Sequence changes in a minibinder for a PepSY domain-containing protein

The target is a PepSY domain-containing protein from Alphaproteobacteria.

Target sequence: MKRVVLTGVMGVALLSAACEGAVETETPVAQSSDVVEEVTVDDLAEKMVSAVEITDLAAADIPVDIVNLVTIASPGLQIGEAQKKVRDGRTYFDVEGETAEGEEIEFDVLMTENGPEIVEIQRDLAWSEVPEIASQAALEVGDVNPVRVIESKQPDGSIIYELFAEGQPGDPAMEVRVVDGVAEVLAERWPH

Starting binder sequence: GSSEFMSSRERRDRRMLERFKEDLTIELASLRARRAALGGADPRLARIIEFFIRVITKALERLQ

Backbone model:
Amino acid sequence: MKRVVLTGVMGVALLSAACEGAVETETPVAQSSDVVEEVTVDDLAEKMVSAVEITDLAAADIPVDIVNLVTIASPGLQIGEAQKKVRDGRTYFDVEGETAEGEEIEFDVLMTENGPEIVEIQRDLAWSEVPEIASQAALEVGDVNPVRVIESKQPDGSIIYELFAEGQPGDPAMEVRVVDGVAEVLAERWPH
Amino acid sequence: GSSEFMSSRERRDRRMLERFKEDLTIELASLRARRAALGGADPRLARIIEFFIRVITKALERLQ
Repeated sequence: MKRVVLTGVMGVALLSAACEGAVETETPVAQSSDVVEEVTVDDLAEKMVSAVEITDLAAADIPVDIVNLVTIASPGLQIGEAQKKVRDGRTYFDVEGETAEGEEIEFDVLMTENGPEIVEIQRDLAWSEVPEIASQAALEVGDVNPVRVIESKQPDGSIIYELFAEGQPGDPAMEVRVVDGVAEVLAERWPH
Repeated sequence: GSSEFMSSRERRDRRMLERFKEDLTIELASLRARRAALGGADPRLARIIEFFIRVITKALERLQ
């Protein structure tokens, strides 16, 4: 994407040789050129920021096929809010809500050529609710007492338990991957 | 509860934004290196590079 932007910019700038004649006719007064260039810089900067965009959506503005998808995945879901996110030419919708049991849950939905697909389901979990195979694997590595746990279900059926230590709210202190009944403490953070 | 902890959505938003800022920072460094290597050899190209240095610098300022 950045190389495409640079190539497009270089192509546009090379085409400005055709604008040399227009500049001659456009600039009877010198001050316009400086103002136009600064406005153009500001415009392009704003457009560049908009290429990576997070847009808050009210529940009513969520595409209906995404609402249907997450509701099928979690019957009784009460949708609270969502965001549309664009990155690397891909569009994601993060849908946050509460399960029928009142637990916070979040769906990460990727728009594909075949329609929306859930690529991650995350919910908060009490440490006591973590499966014993995962919590025992964590305790074998260290003396853990997480103050927050996030369960992250992956498309391949594996589950990542993110364990947060007190005072470290931005990143988990430990992650445990469970796949086919086998738990592994991850040496490096799972790419979410 | 523990309001100092980020939600899963907030963490993904932060990581997406951080990656975008990092990509822009890498691009800016590349343009600056190319500008320096060019010296006075091609004044039109130098102005184009300087223009996009300004654009990316402003984009990074808006993302602060």

All structures and binding outcomes here are computed predictions, not laboratory measurements.

Candidate 1. S2N is predicted to be tolerated, scoring about level with the parent sequence (the best design so far, here the starting binder). Position 2 lies in the binder's N-terminal loop, where neither serine nor asparagine holds a steady contact with the target. The pose shifts, and binder Arg9 and Arg12 lose bonds to target Glu106. The change is not kept.

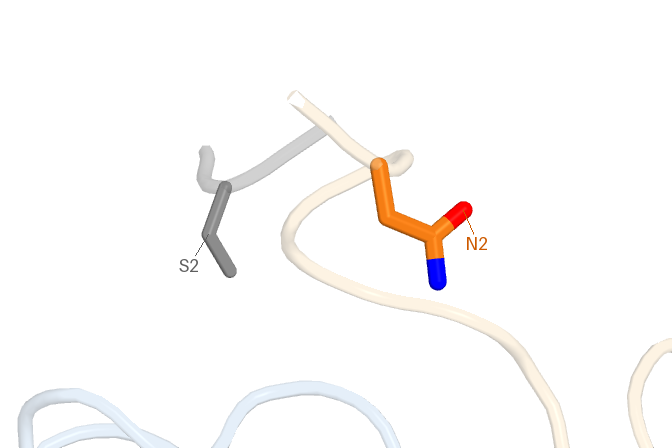
S2N, with the old binder overlaid on the new pose and no target residue near enough to draw; close-ups show old side chains in gray, new ones in orange and target residues in blue. Throughout, dashed lines are the polar contacts of just the one model drawn; the text goes by what most predictions agree on, which may be fewer bonds.

Candidate 2. D13N outperforms the parent sequence in silico. In the binder's first helix, Asp13 forms a salt bridge with target Lys85 and a hydrogen bond with Gln83, but also lies near the target's negatively charged Asp94. Asparagine keeps only the packing against target Ile54 in this model. Relief of the repulsion plausibly outweighs the lost bonds. D13N is carried forward.

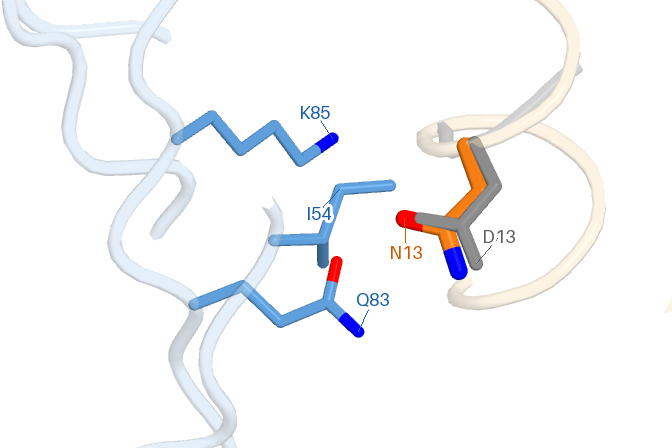
D13N beside target Ile54, Gln83 and Lys85, with the old binder overlaid on the new pose.

Candidate 3. F52Y makes no appreciable difference to the score. Phe52, in the binder's second helix, rests against target Leu14 and Leu15, whereas the more polar tyrosine finds no steady partner. New contacts elsewhere, including a salt bridge from binder Glu18 to target Arg189, may offset the loss. Phenylalanine stays.

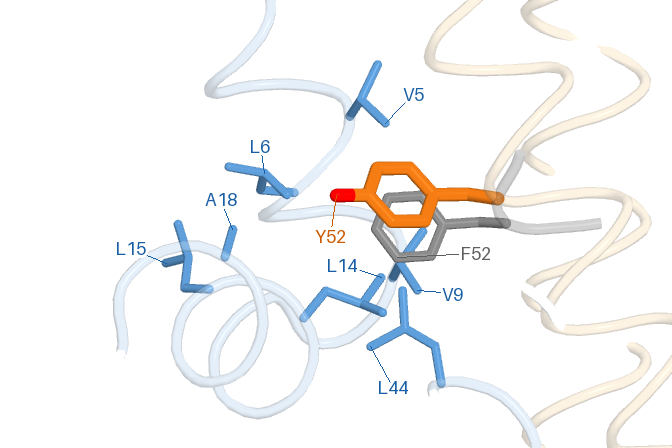
F52Y with nearby target residues, including Leu14, Leu15 and Ala18.

Candidate 4. A59N is predicted to be severely damaging. Ala59, in the second helix, fits against Ala45 and Met48 of a target helix, and with asparagine the binder cannot be placed with confidence. The likely explanation is that this close, nonpolar contact has neither room for a larger side chain nor hydrogen-bonding partners for an amide. Alanine is retained.

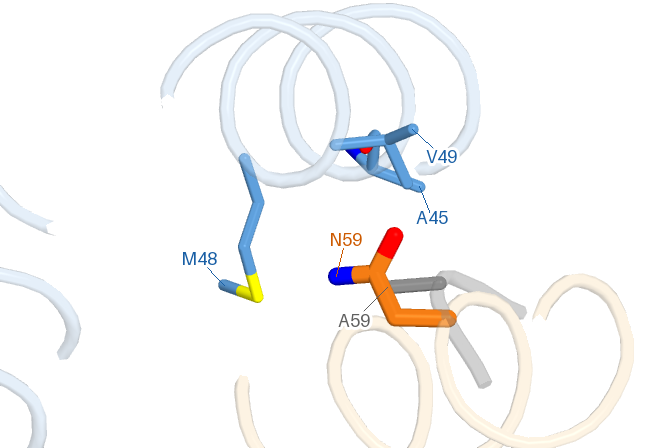
A59N overlaid on the earlier design's pose, with target Ala45, Met48 and Val49.

Candidate 5. E27F performs about as well as the parent sequence in silico. Glu27, in the first helix, has no stable partner on the target, while phenylalanine reaches target Gly11. A ring touching a lone glycine probably buries too little surface to matter, and the change is dropped.

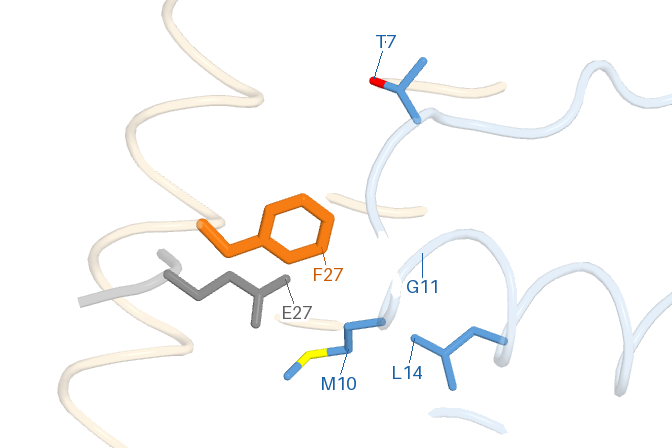
E27F near target Thr7, Met10, Gly11 and Leu14.

Candidate 6. R11H is neutral by the score. Arg11, in the first helix, pairs with target Glu162 and leans on Phe164, but sits near the like charge of target Arg148. Histidine sheds both the salt bridge and the repulsion, keeps the Phe164 contact, and touches Gly170 while hydrogen bonding to its backbone. These effects appear to cancel, and the parent sequence stands.

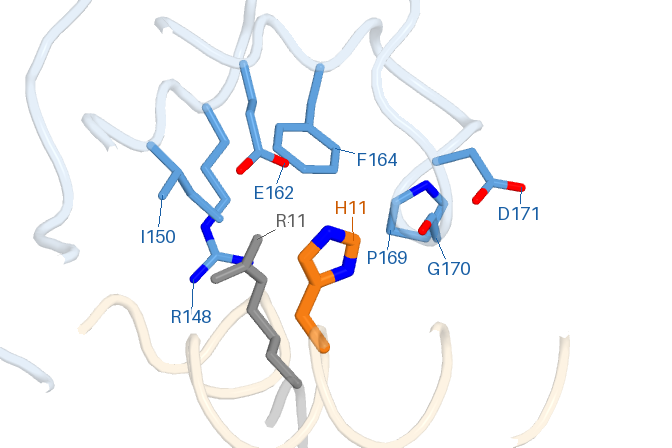
R11H among target residues including Arg148, Glu162, Phe164 and Gly170.

Candidate 7. R19P is predicted to be tolerated, with no gain. Arg19, in the first helix, hydrogen bonds to the backbone of target His192 but lies near the positive charge of target Arg87. Proline removes both interactions, which may balance out. Proline usually disrupts helices, a cost that is not evident in this result. The change is not adopted.

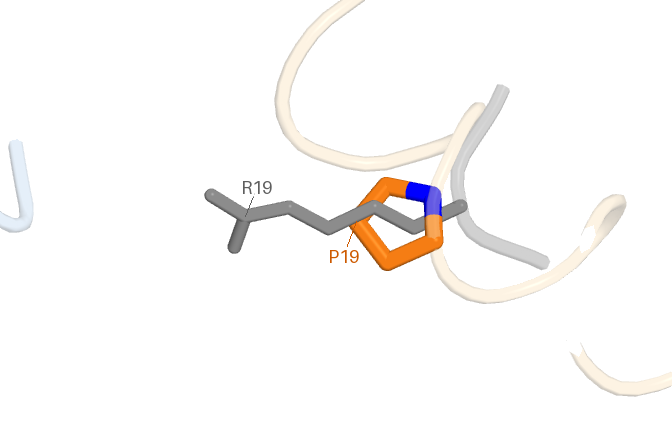
R19P, with the old binder overlaid on the new pose and no target residue near enough to draw.

Candidate 8. E27L/V55F underperforms the parent sequence in silico. Binder Glu27 has no steady contact to lose, whereas Val55, in the second helix, nestles among target Val41, Leu44 and Ala45. The candidate yields no reliable pose. Crowding by Phe55 is a reasonable suspicion, since position 27 accepted phenylalanine, but neither change is tested alone. Both are discarded.

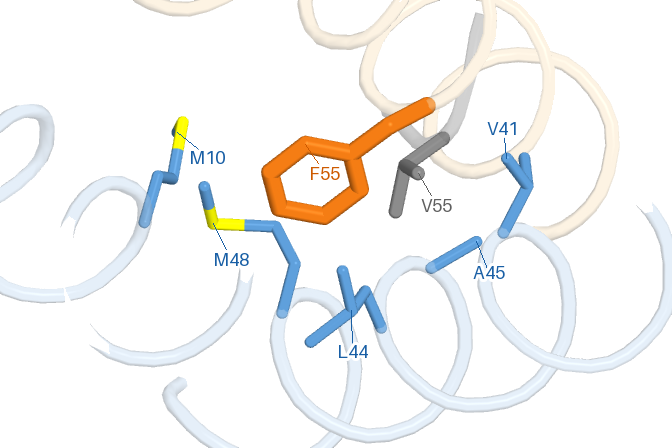
The V55F change with target Met10, Val41, Leu44, Ala45 and Met48.

Candidate 9. S8R is predicted to be strongly advantageous. Ser8, near the start of the first helix, only grazes target Glu106. Arginine reaches across the target's strands to form salt bridges with Glu104, Glu106 and Asp124, and lies against Gln122, Arg123 and Ile150. Binder Arg9 also gains bonds to target Asp94. A long, positive side chain seems well matched to this acidic patch, despite the nearby target Arg148. S8R joins D13N in the parent sequence.

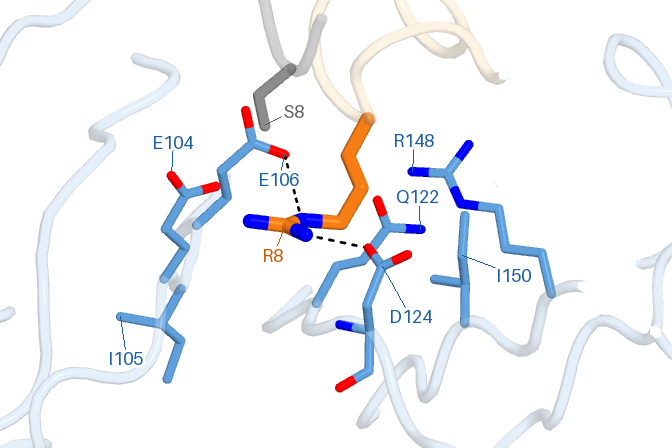
S8R with target residues including Glu104, Glu106, Gln122, Asp124 and Ile150.

Candidate 10. F20Y leaves the score essentially unchanged. Phe20, in the first helix, covers target Met48 and Val52. Tyrosine preserves that packing and adds a hydrogen bond to the Met48 backbone, which may only repay the cost of taking its hydroxyl out of water. The parent sequence keeps phenylalanine at this step.

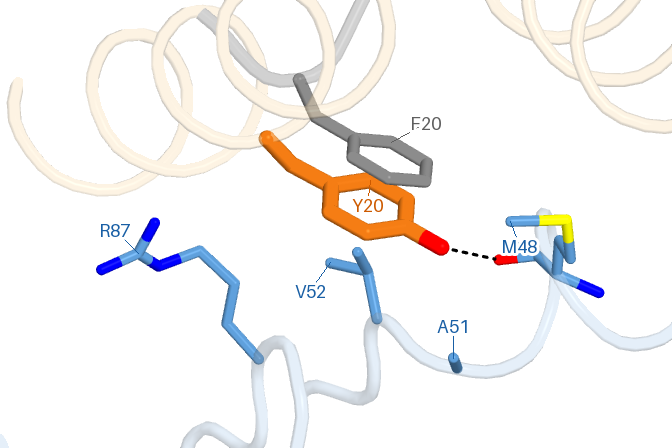
F20Y beside target Met48, Ala51, Val52 and Arg87.

Candidate 11. R12Y is far inferior to the parent sequence by the score. From the first helix, Arg12 forms salt bridges with target Asp94, Asp108 and Glu120, although Lys85 is also close. Tyrosine manages only contact and a hydrogen bond with Asp108, and binder Arg9 loses its bonds to Asp94. The result suggests that this acidic cluster needs a positive partner. Arginine stays.

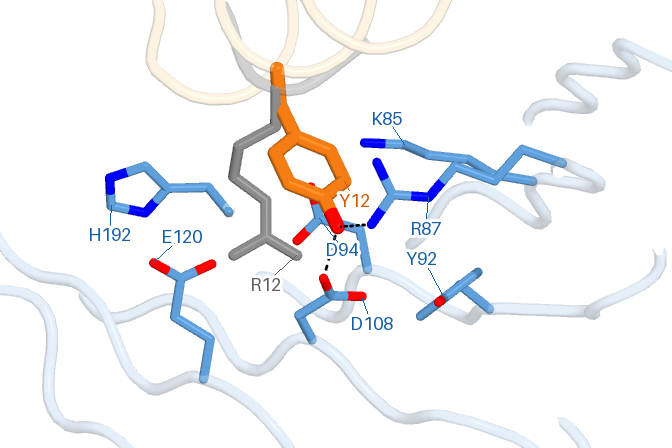
R12Y among target residues including Lys85, Asp94, Asp108 and Glu120.

Candidate 12. R34Y is predicted to be tolerated, without any advantage. Arg34, late in the first helix, merely brushes target Leu15, and tyrosine makes no lasting contact. The position seems too peripheral for its chemistry to count for much, and the change is set aside.

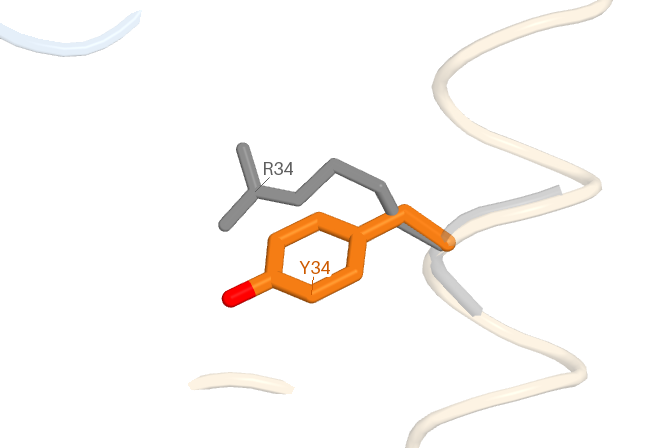
R34Y, with the old binder overlaid on the new pose and no target residue near enough to draw.

Candidate 13. I48W neither outperforms nor underperforms in silico. Ile48, in the second helix, touches target Ala18, and the larger tryptophan extends to Thr27 as well. Elsewhere, binder Arg15 gains bonds to target Glu175 and His192, while binder Glu18 approaches the like charge of target Asp171. The extra contacts bring no net benefit, so isoleucine remains.

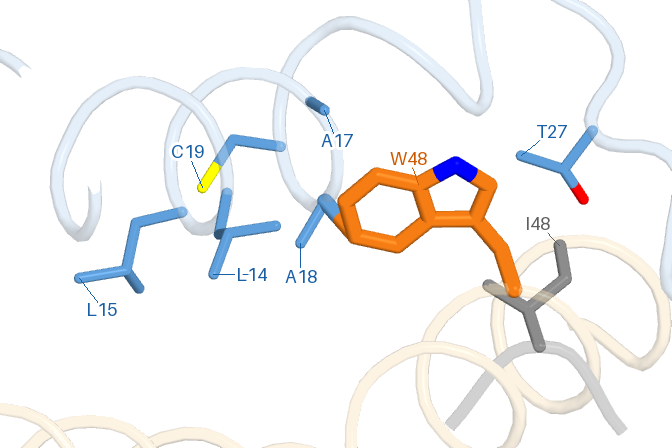
I48W with target residues including Leu15, Ala18 and Thr27.

Candidate 14. L45F scores on a par with the parent sequence. Neither leucine nor phenylalanine at this second-helix position engages the target steadily, so the added ring apparently has little to offer. Binder Phe52 loses contact with target Ala18 at no evident cost. The change is not kept.

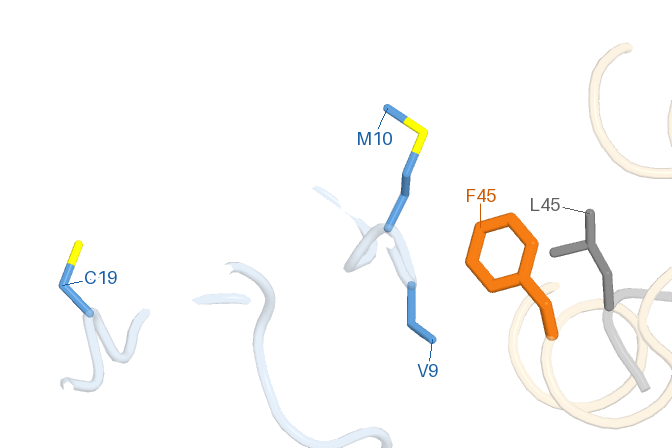
L45F near target Val9, Met10 and Cys19.

Candidate 15. R11Y/F20Y is superior to the parent sequence by the score. In the first helix, Tyr11 exchanges arginine's salt bridge to target Glu162 for a hydrogen bond, keeps the contacts with Ile150 and Phe164, and spreads onto Gly170 and Pro172. Tyr20 again hydrogen bonds to the backbone of target Met48. Elsewhere, binder Met6 gains target Pro169 and Gly170 and binder Arg15 pairs with Glu175, while Arg9 loses its salt bridge to Asp94. Because F20Y alone was neutral on the same parent sequence, the gain points to R11Y, possibly helped by Tyr20. Tyrosine may fill this largely nonpolar site better than arginine or histidine while still bonding to Glu162. Both changes are carried forward.

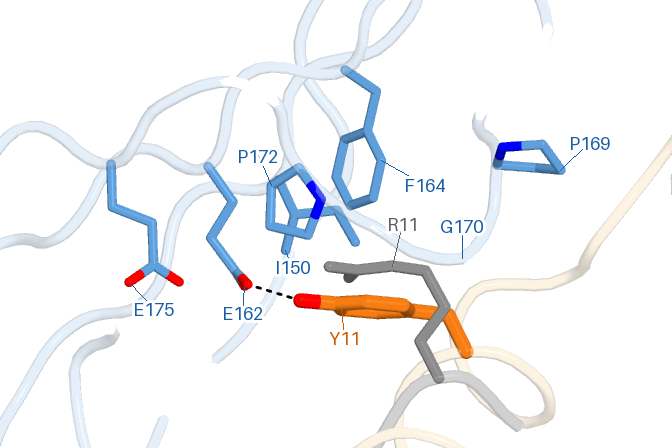
The R11Y change with target residues including Ile150, Glu162, Phe164, Gly170 and Pro172.

Candidate 16. R12K is predicted to be tolerated, matching the parent sequence. Arg12 here pairs with target Asp108 and Glu120 and hydrogen bonds to Gln122. Lysine keeps Asp108 and Gln122 and trades Glu120 for Asp94 and Glu106. Set beside R12Y, this suggests that positive charge matters more than the exact partners. With no gain, arginine is retained.

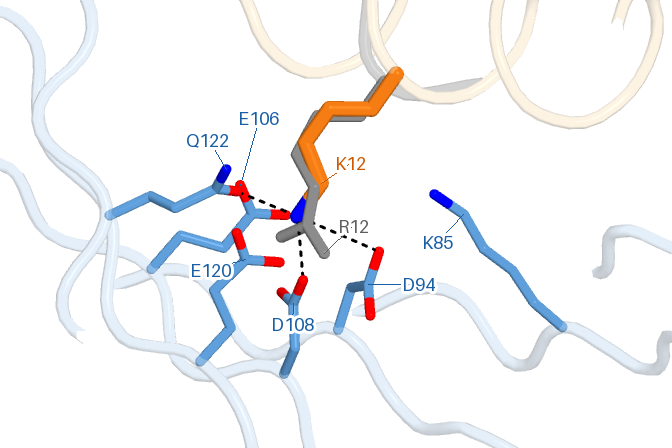
R12K among target Lys85, Asp94, Glu106, Asp108, Glu120 and Gln122.

Candidate 17. R15Q comes out about even with the parent sequence in silico. Arg15, in the first helix, forms salt bridges with target Glu162 and Glu175, hydrogen bonds to the Trp190 backbone and touches His192. Glutamine only skims Glu162, Arg189 and His192. Binder Tyr11 gains a hydrogen bond to target Arg189, but the contacts do not really explain why so much is lost so cheaply. The change is not adopted.

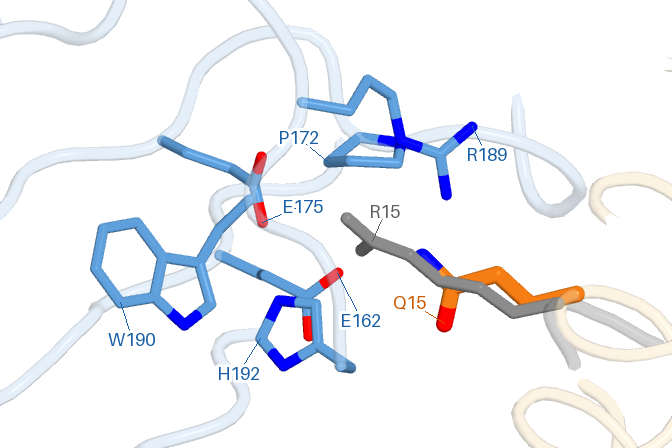
R15Q with target residues including Glu162, Glu175, Arg189, Trp190 and His192.

The best design overall is candidate 15, which carries S8R/R11Y/D13N/F20Y. It far outperforms the starting binder in silico, and its interface is predicted with confidence.

Final binder sequence: GSSEFMSRREYRNRRMLERYKEDLTIELASLRARRAALGGADPRLARIIEFFIRVITKALERLQ

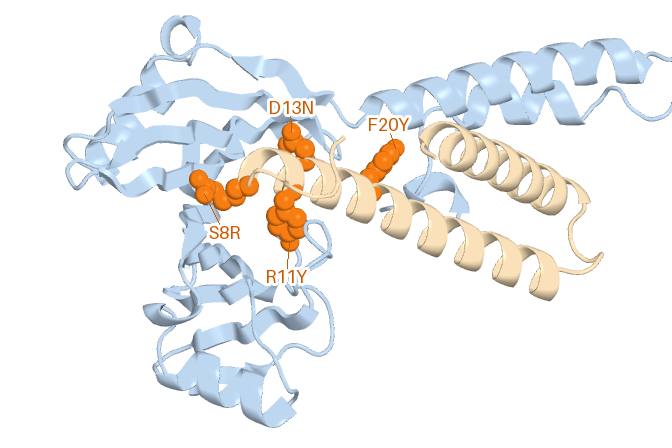
The final complex, with the target in pale blue, the binder in pale orange and the side chains that differ from the start as orange spheres.

Against this target, the predictions favor a first helix that presents long, positive side chains to the acidic strands. Binder Arg8 meets target Glu106 and Asp124, and arginine or lysine at position 12 meets the cluster around Asp108. Binder Arg9 pairs with target Glu81 and Glu96, though it is never varied. Tyrosine is favored at position 11, against target Ile150, Glu162, Phe164 and Pro172. Neutral asparagine is preferred to aspartate at position 13, where in the final model it hydrogen bonds to target Gln83 and Lys85. Either phenylalanine or tyrosine serves at position 20, over target Met48 and Val52.

On the second helix, the predictions favor preserving the close nonpolar fit of binder Val55 and Ala59 against the target helix around Ala45, flanked by the unvaried Phe51 and Ile56. They argue against losing the positive charge at position 12, against a larger polar residue at 59 and, less certainly, against bulk at 55. The changes tried singly at binder positions 2, 15, 19, 27, 34, 45, 48 and 52 make little predicted difference to binding, even when they add or remove contacts.